Reshaping a nanobody against an EthD domain

The target was an EthD domain-containing protein from Herpotrichiellaceae: MPYITMVAYPDTPTATFDEEYYVHKHLPMVFQQWEMYGLLDWKVIKFDKNPGDSRPYIAASYMTWNSAESFKTATATDSMVLMIEDLKNFSNIEPVFLNGSIIGSR

The starting binder was a nanobody of 118 residues: QVQLVESGGGLVQAGGSLRLSCAASRSIYFPLRMGWYRQAPGKQRELVADIGLLGKTNYADSVKGRFTIARDNAKNTAYLQMNSLKPEDTAVYYCNAVLFDPDGEDLWGQGTQVTVSS

Predicted starting complex, target first:
């Protein structure tokens, strides 16, 4: 069963987020490390402001895994340290992690 | 097997300092959050402090300004610096680690005694 992982970055007054680094450096490195564990693809969403100028999140990544077990295996590897250490290179934001299975499509 | 190993507890006079350490063994899982809880006799276990992947901290009101939590992600270790200790800080301190696995149980240490004498 495909499994979805999302990493969302809240929009706060002091938030910084380098989208060029995230898209061209961080996620390509993540994919290089975790493709072998069943990471199938990634997308980055840059959120528009809602009516009234609200935007709860600046951006999020959306990743598809071939299974939840694949995600658990990948996050238990030493490559997780590389990814965590890289977070500070593009943002000062503590991300929100949202993971789950697809329960419907089409 | 993932295990949490606590160290640094002991007996100290009021106004003194202690530094607790908690190391996760090299494990299959990397903790999303690490933290410390404490339990005094006859009381419920309470959160003391925790810290996320990027270093965002939360503290109980009773310890703010006196305790500092830190995390070394490369060593998978958390530290609790406890300054200006009071007799009310006397408790067993438990390390806690929250894993990425939504179905998994948190990890807990066996606890280390901190005793603050007046």
């Amino acid at each position: 069963m495909p499994y979805i992982t999302m990493v969302a970055y809240p929009d706060t007054p002091t938030a910084t987020f380098d989208e060029e680094y995230y898209v061209h450096k961080h996620l390509p490195m993540v994919f290089q490390q975790w493709e072998m564990y069943g990471l199938l693809d990634w997308k980055v969403i840059k959120f528009d402001k809602n009516p009234g100028d609200s935007r709860p999140y600046i951006a999020a990544s959306y990743m598809t895994w071939n299974s939840a077990e694949s995600f658990k295996t990948a996050t238990a590897t030493d490559s997780m340290v590389l990814m965590i250490e890289d977070l500070k290179n593009f943002s000062n934001i503590e991300p929100v992690f949202l993971n789950g299975s697809i329960i419907g499509s089409r | 097997q993932v295990q949490l190993v606590e160290s640094g507890g002991g007996l100290v006079q009021a106004g003194g300092s202690l530094r607790l350490s908690c190391a996760a063994s090299r494990s299959i899982y990397f903790p999303l959050r690490m933290g410390w809880y404490r339990q005094a006799p006859g009381k419920q276990r309470e959160l003391v402090a925790d810290i996320g992947l990027l270093g965002k901290t939360n503290y109980a009101d009773s310890v703010k300004g006196r305790f500092t939590i830190a995390r070394d992600n490369a060593k998978n270790t958390a530290y609790l610096q406890m300054n200006s200790l009071k007799p009310e800080d006397t408790a067993v301190y438990y390390c806690n680690a929250v894993l990425f696995d939504p179905d998994g149980e948190d990890l807990w240490g066996q606890g280390t005694q901190v005793t603050v004498s007046s």

Numbering runs sequentially along each chain, without an antibody scheme. The site combined the target's helical residues between A68 and K88, a loop from S91 to P95, and strand residues Y3, F97 and N99. At the start, the binder's CDR1 lay against A76, M80, I84 and F97, its CDR2 against I84, L87, E94 and F97, and its CDR3 against M80 and F97.

All structures and outcomes here were computed, with each predicted interface evaluated and nothing measured. Edits were always to the binder, and each variant was compared with the reference, the best design up to that point.

We begin with S27G and P102A, which together left predicted binding essentially unchanged. Position 27 in CDR1 had no stable contact either way, and in CDR3 the alanine gave up only a glancing touch on the target's Y3. Neither edit was kept.

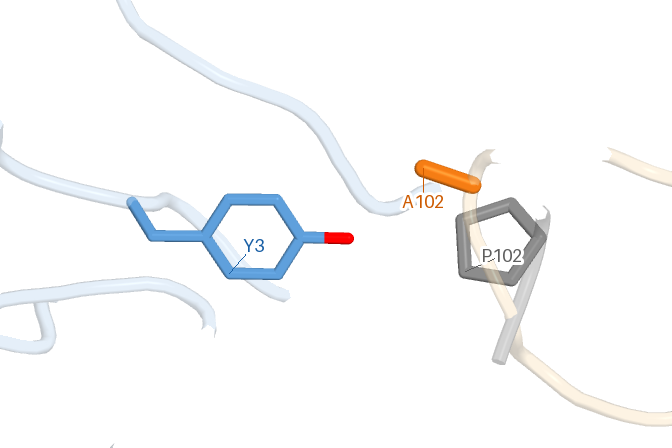
P102A beside the target's Y3, with the old side chain in gray, the new one in orange and target residues in blue. These views use one predicted model apiece and draw its polar contacts as dashes; the text counts only contacts that most of the models share.

The combination of P31A, L53V and F100L ranked higher. In CDR3, L100 kept the phenylalanine's contacts with the target's M80 and F97 and also reached F71 and T75. In CDR2, V53 stayed on the target's I84, left F97 and gained a backbone hydrogen bond to E94. Position 31 remained out of contact, while the binder's D103 formed a salt bridge with the target's K72. Smaller side chains may have let the loops settle better, though no single edit could be credited. All three entered the reference.

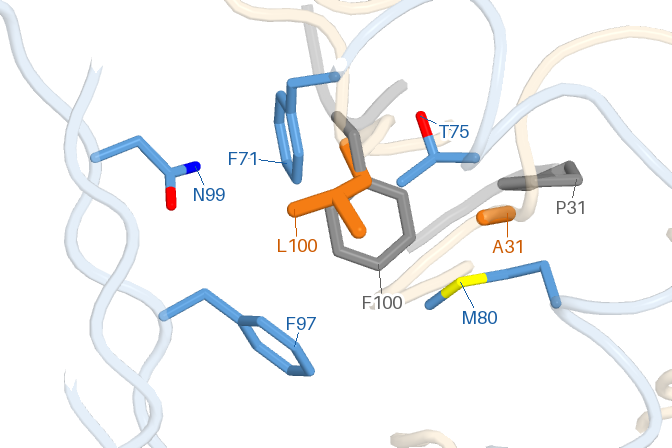
F100L and P31A, with the target's F71, T75, M80, F97 and N99.

With L32I alone, predicted affinity increased. Both isomers rested on the target's F97, and the binder's L100 actually lost its contact with T75, so the contacts did not explain the gain. Isoleucine branches closer to the backbone, which perhaps suited this spot in CDR1. The edit was carried forward.

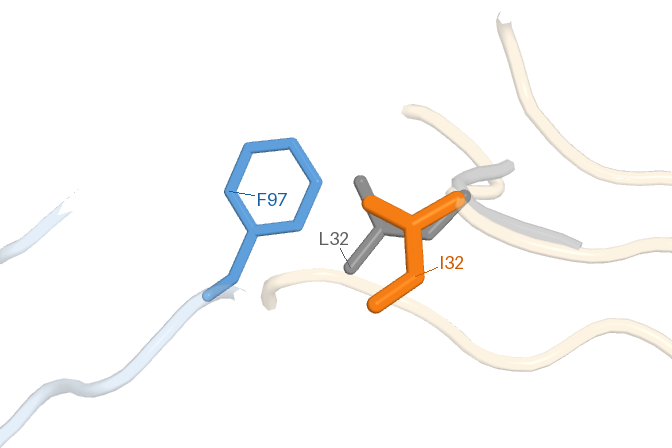
L32I next to the target's F97.

Next came I32V, L54F and P102F, and predicted binding was sharply reduced. V32 still met the target's F97. F54 added P95 to the leucine's contacts but lost the backbone hydrogen bond to E94, as did the binder's G55 and K56. Proline 102 had by now settled against the target's Y3, F71 and K72, whereas phenylalanine merely brushed Y3, F97 and N99. The larger rings may have unseated both loops. The reference stood.

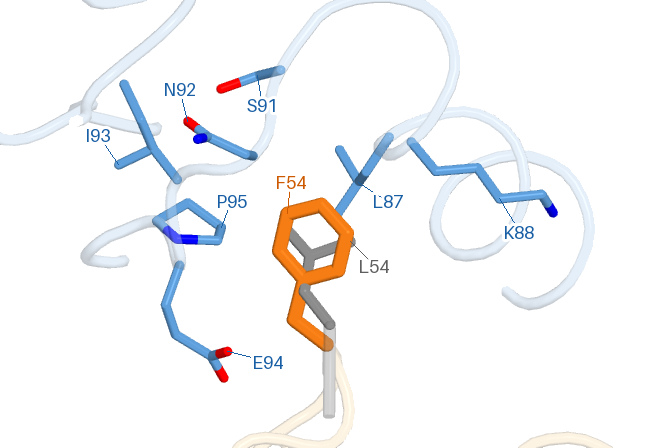
L54F along the target's L87, K88 and S91 to P95.

A variant carrying Y29W and L54H ranked about level. W29 kept the tyrosine's contact with the target's K72 but lost A76. H54 preserved the leucine's contacts and added a hydrogen bond to the backbone of the target's S91, while the binder's V53 reached F97. Gains and losses may have cancelled, and neither edit was adopted.

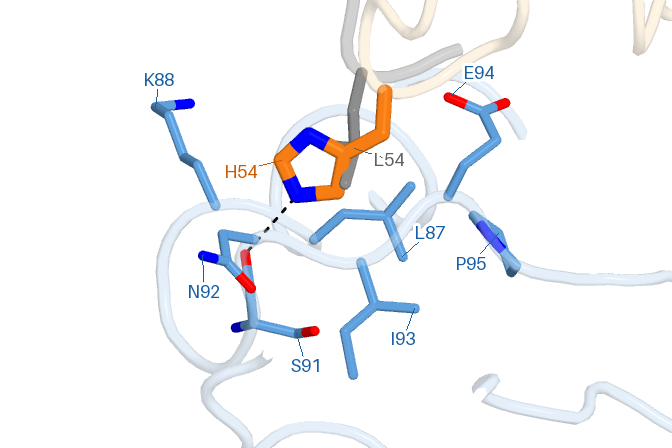
L54H along the target's L87, K88 and S91 to P95.

Pairing F30Y with G52K made no real difference to predicted affinity. Y30 held the target's M80 but lost I84, perhaps because a hydroxyl fits that nonpolar surface poorly. K52 lay against the target's E94, which glycine had only grazed. The reference stayed as it was.

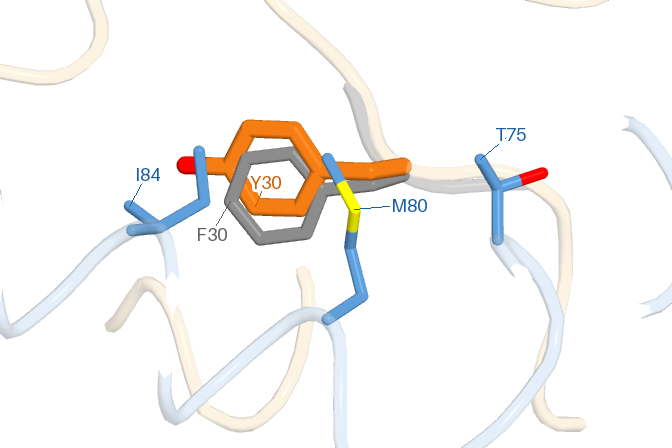
F30Y near the target's T75, M80 and I84.

F30L by itself ranked lower. Leucine touched the same target residues, M80 and I84, so the list of partners gave no explanation. A broad aromatic ring plausibly covered them more fully, and phenylalanine stayed.

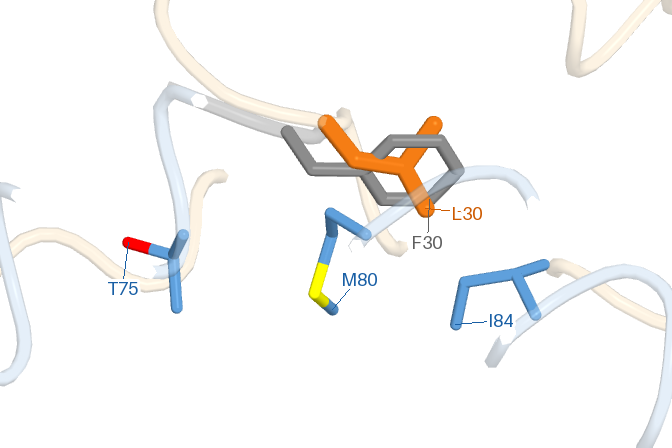
F30L with the target's T75, M80 and I84.

When F30L was joined by G55I, predicted affinity decreased. L30 again met the target's M80 and I84. Isoleucine 55 hardly reached the target's E94, and the backbone hydrogen bonds from binder positions 55 and 56 disappeared. Glycine allows turn shapes that isoleucine resists, but F30L alone could have accounted for the drop. Both edits were discarded.

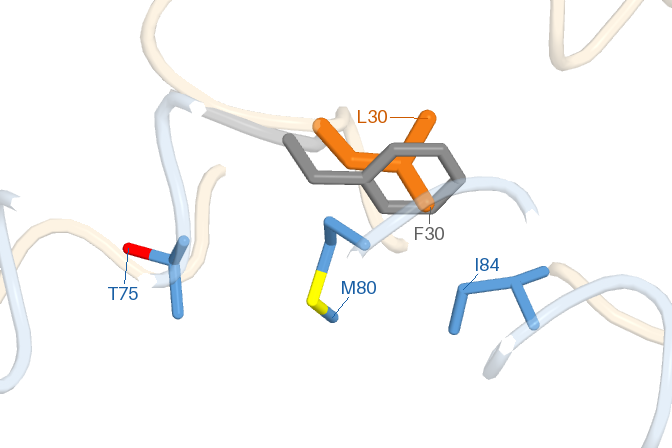
F30L facing the target's T75, M80 and I84.

With Y29N and G52K, predicted binding was improved. Tyrosine had simply leaned on the target's K72 and A76. Asparagine kept A76 and hydrogen bonded to T75 and the backbone of K72, as a short amide is well suited to do. K52 again met the target's E94, and the binder's L100 regained T75. These gains apparently outweighed the loss of L54's contact with the target's K88 and of a hydrogen bond from framework N73 to the target's E85. The edits were not tested separately, and both entered the reference.

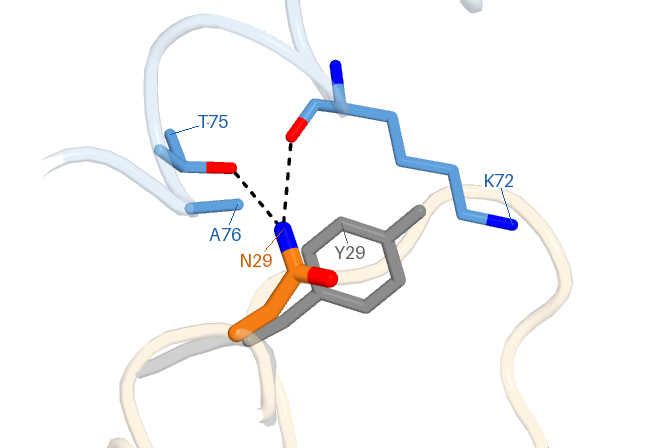
Y29N beside the target's K72, T75 and A76.

I32V and L54F together ranked lower. V32 remained on the target's F97, while F54 kept the backbone hydrogen bond to E94 and added the target's K88 and S91. Touching more residues did not help. Valine may have covered F97 less well, or the ring may have fitted awkwardly, but the two could not be separated. Neither was kept.

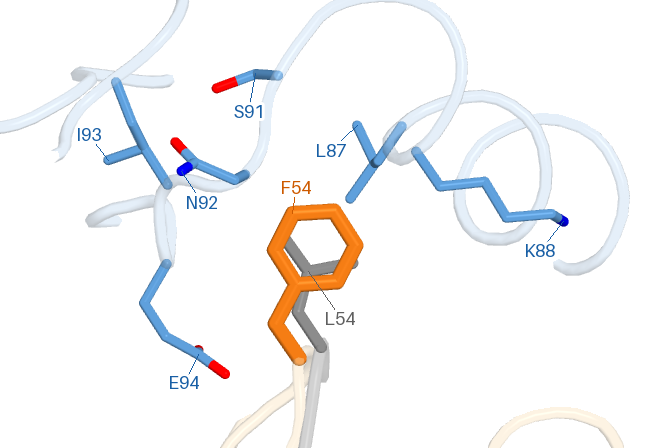
L54F with the target's L87, K88 and S91 to E94.

Predicted affinity increased with V98L and D101S, both in CDR3. Position 98 had no lasting target contact before or after. D101 had pressed on the target's K72, whereas serine only skimmed F71, K72 and N99. Meanwhile the binder's F30 gained a hydrogen bond between its backbone and that of the target's T75. The benefit may therefore have been indirect, through how the loops sat. Both edits were carried forward.

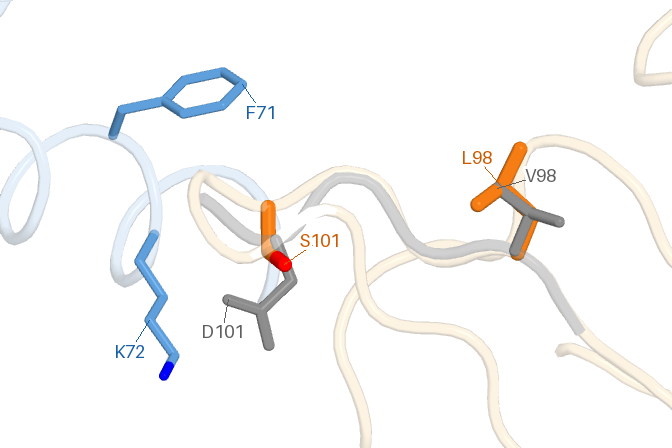
D101S and V98L, with the target's F71 and K72.

The variant with F30H and L100V ranked far lower. H30 kept the target's M80 but lost I84 and the backbone hydrogen bond to T75. The shorter V100 still touched the target's F71, M80 and F97, but lost both packing and a backbone hydrogen bond at T75. The binder's N29 also stopped packing there, and V53's new contact with the target's L87 did not compensate. Loosening around T75 was a likely cause, and the reference stood.

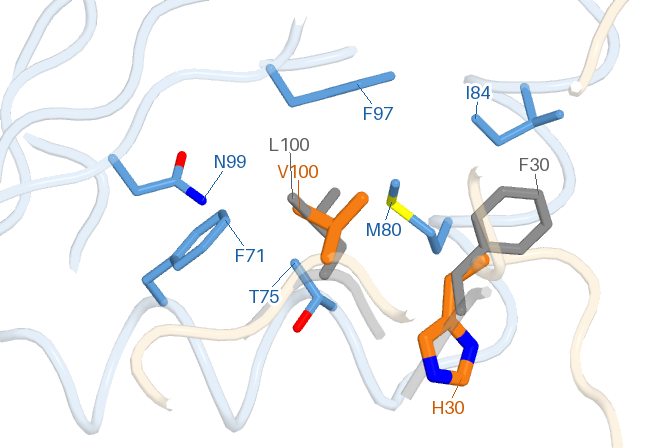
L100V and F30H among the target's F71, T75, M80, I84 and F97.

For N29P with S101D, predicted binding was greatly reduced. Proline, which cannot donate a hydrogen bond, lost the asparagine's bonds to the target's K72 and T75 and only grazed T75 and A76. D101 replaced serine's faint contacts with a salt bridge to the target's K72, but that did not rescue the variant. Both edits were dropped.

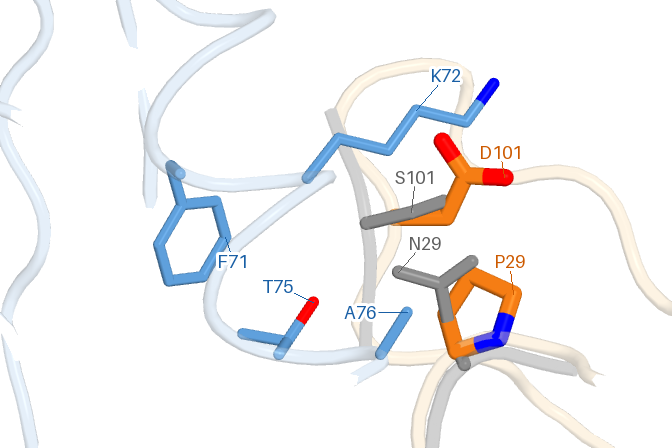
N29P and S101D near the target's F71, K72, T75 and A76.

N29D alone caused a large decrease in predicted affinity. Aspartate formed a salt bridge with the target's K72 but lost the asparagine's hydrogen bonds and packing. The binder's F30 and L100 also lost their backbone bonds to T75, and its N73 left the target's I84. Although similar in size, a carboxylate cannot donate to a backbone carbonyl as an amide can, which may have undone the whole network. Asparagine stayed.

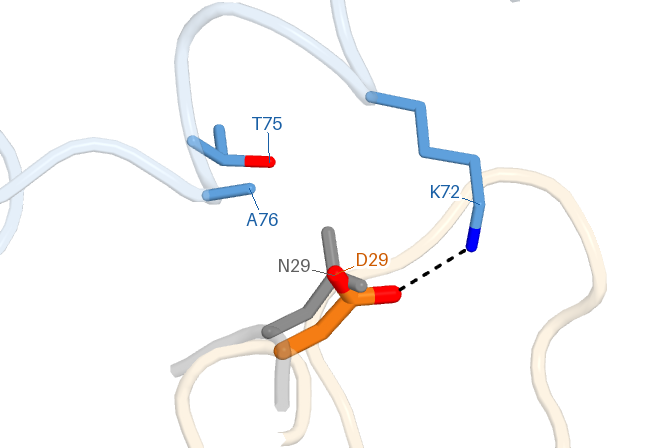
N29D beside the target's K72, T75 and A76.

On its own, N29P ranked lower. The hydrogen bonds to the target's K72 and T75 again gave way to faint contact with T75 and A76. The drop was smaller than with S101D alongside, suggesting that aspartate 101 had added a cost despite its salt bridge. The reference was retained.

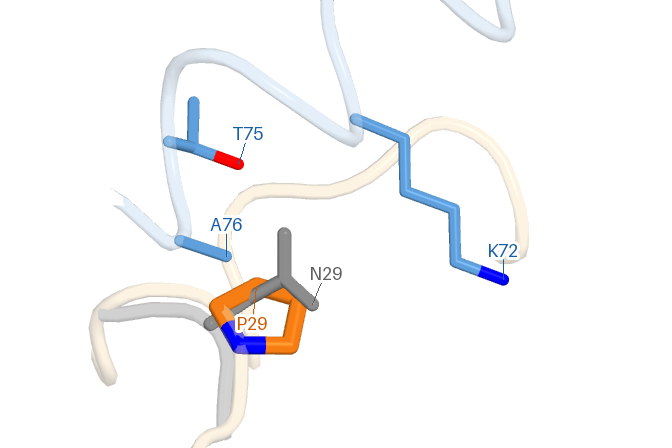
N29P with the target's K72, T75 and A76.

V53K ranked far lower. Lysine kept the target's I84 and P95, reached F97, and made a salt bridge with E94 and a hydrogen bond to the backbone of P95. However, the backbone bonds from binder positions 53 and 55 to E94 vanished, and L54 lost the target's N92 and I93. A long, charged side chain in this largely nonpolar spot probably displaced CDR2. Valine stayed.

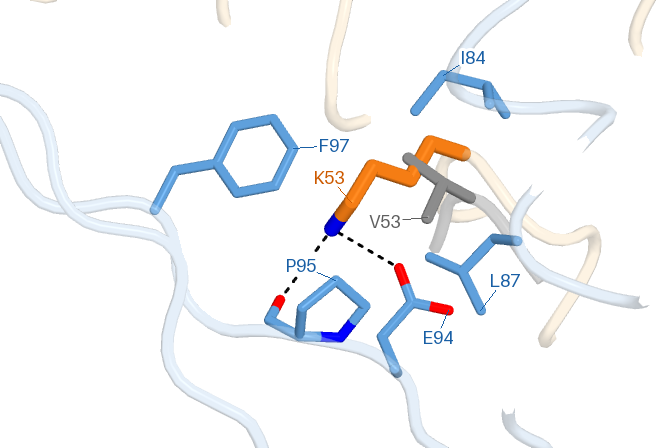
V53K among the target's I84, L87, E94, P95 and F97.

With F30L and S101R, predicted binding was reduced. L30 kept the phenylalanine's contacts with the target's T75, M80 and I84. Unlike serine, R101 put a positive charge against the target's K72, and the binder's D103 lost its salt bridge there. Repulsion was plausible, but F30L had already been unfavorable alone, so arginine's share was uncertain. Neither was adopted.

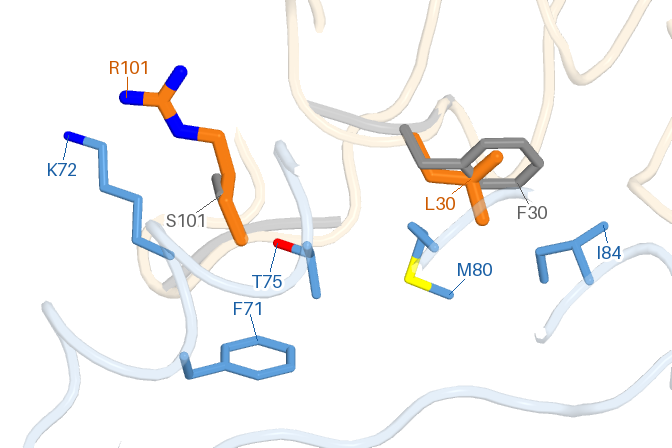
F30L and S101R, with the target's F71, K72, T75, M80 and I84.

Combining N29P with K52L decreased predicted affinity. P29 once more traded hydrogen bonds for light contact with the target's K72, T75 and A76. L52 lay against the target's E94 as lysine had, and the binder's V53 shifted from P95 to F97. The outcome resembled N29P alone, revealing little about position 52, and the reference stood.

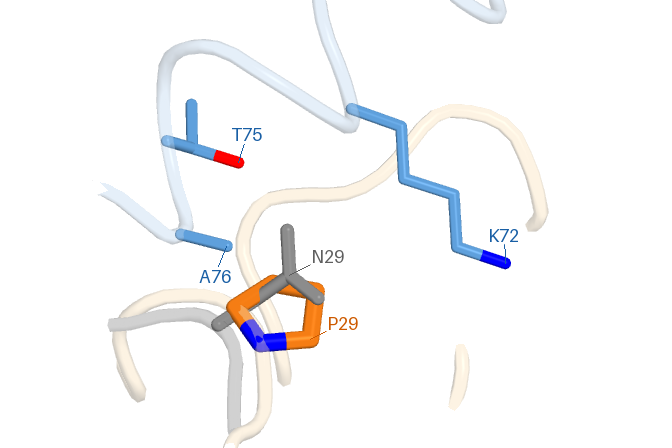
N29P facing the target's K72, T75 and A76.

The best design thus carried Y29N, P31A, L32I, G52K, L53V, V98L, F100L and D101S. It ranked far higher than the start, with a confidently predicted interface: QVQLVESGGGLVQAGGSLRLSCAASRSINFAIRMGWYRQAPGKQRELVADIKVLGKTNYADSVKGRFTIARDNAKNTAYLQMNSLKPEDTAVYYCNALLLSPDGEDLWGQGTQVTVSS

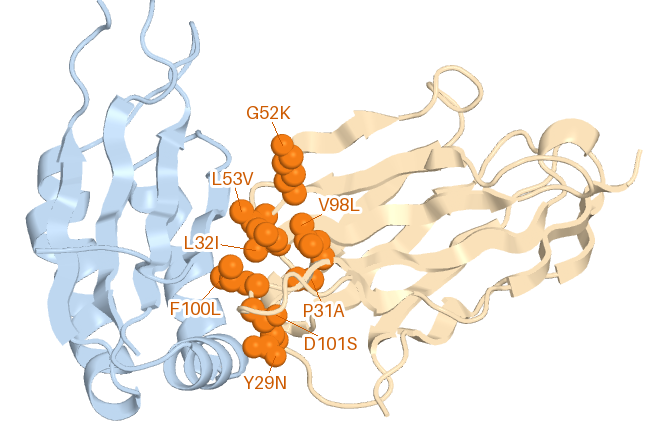
The whole final complex, with the target in pale blue, the binder in pale orange and side chains that differ from the start as orange spheres.

So what did this target want? In CDR1, the predictions favored a neutral amide at 29 bonding to the target's K72 and T75, phenylalanine at 30 over M80 and I84, and isoleucine at 32 on F97. In CDR2, they favored a backbone held against the target's E94, with a compact nonpolar valine at 53, leucine at 54 and glycine at 55. Lysine at 52 and histidine at 54 appeared compatible, though neither was tested alone. In CDR3, the favored design placed leucine at 100 among the target's F71, T75, M80 and F97, a small neutral serine at 101, proline at 102 against Y3, A68, F71 and K72, and aspartate at 103 paired with K72.

The predictions disfavored proline or aspartate at 29, leucine at 30 and lysine at 53. Less certainly, since they came with other edits, they argued against histidine at 30, valine at 32 or 100, phenylalanine at 54 or 102, and charge at 101. Above all, they favored preserving the hydrogen bonds around the target's T75 and E94 over adding a salt bridge at their expense.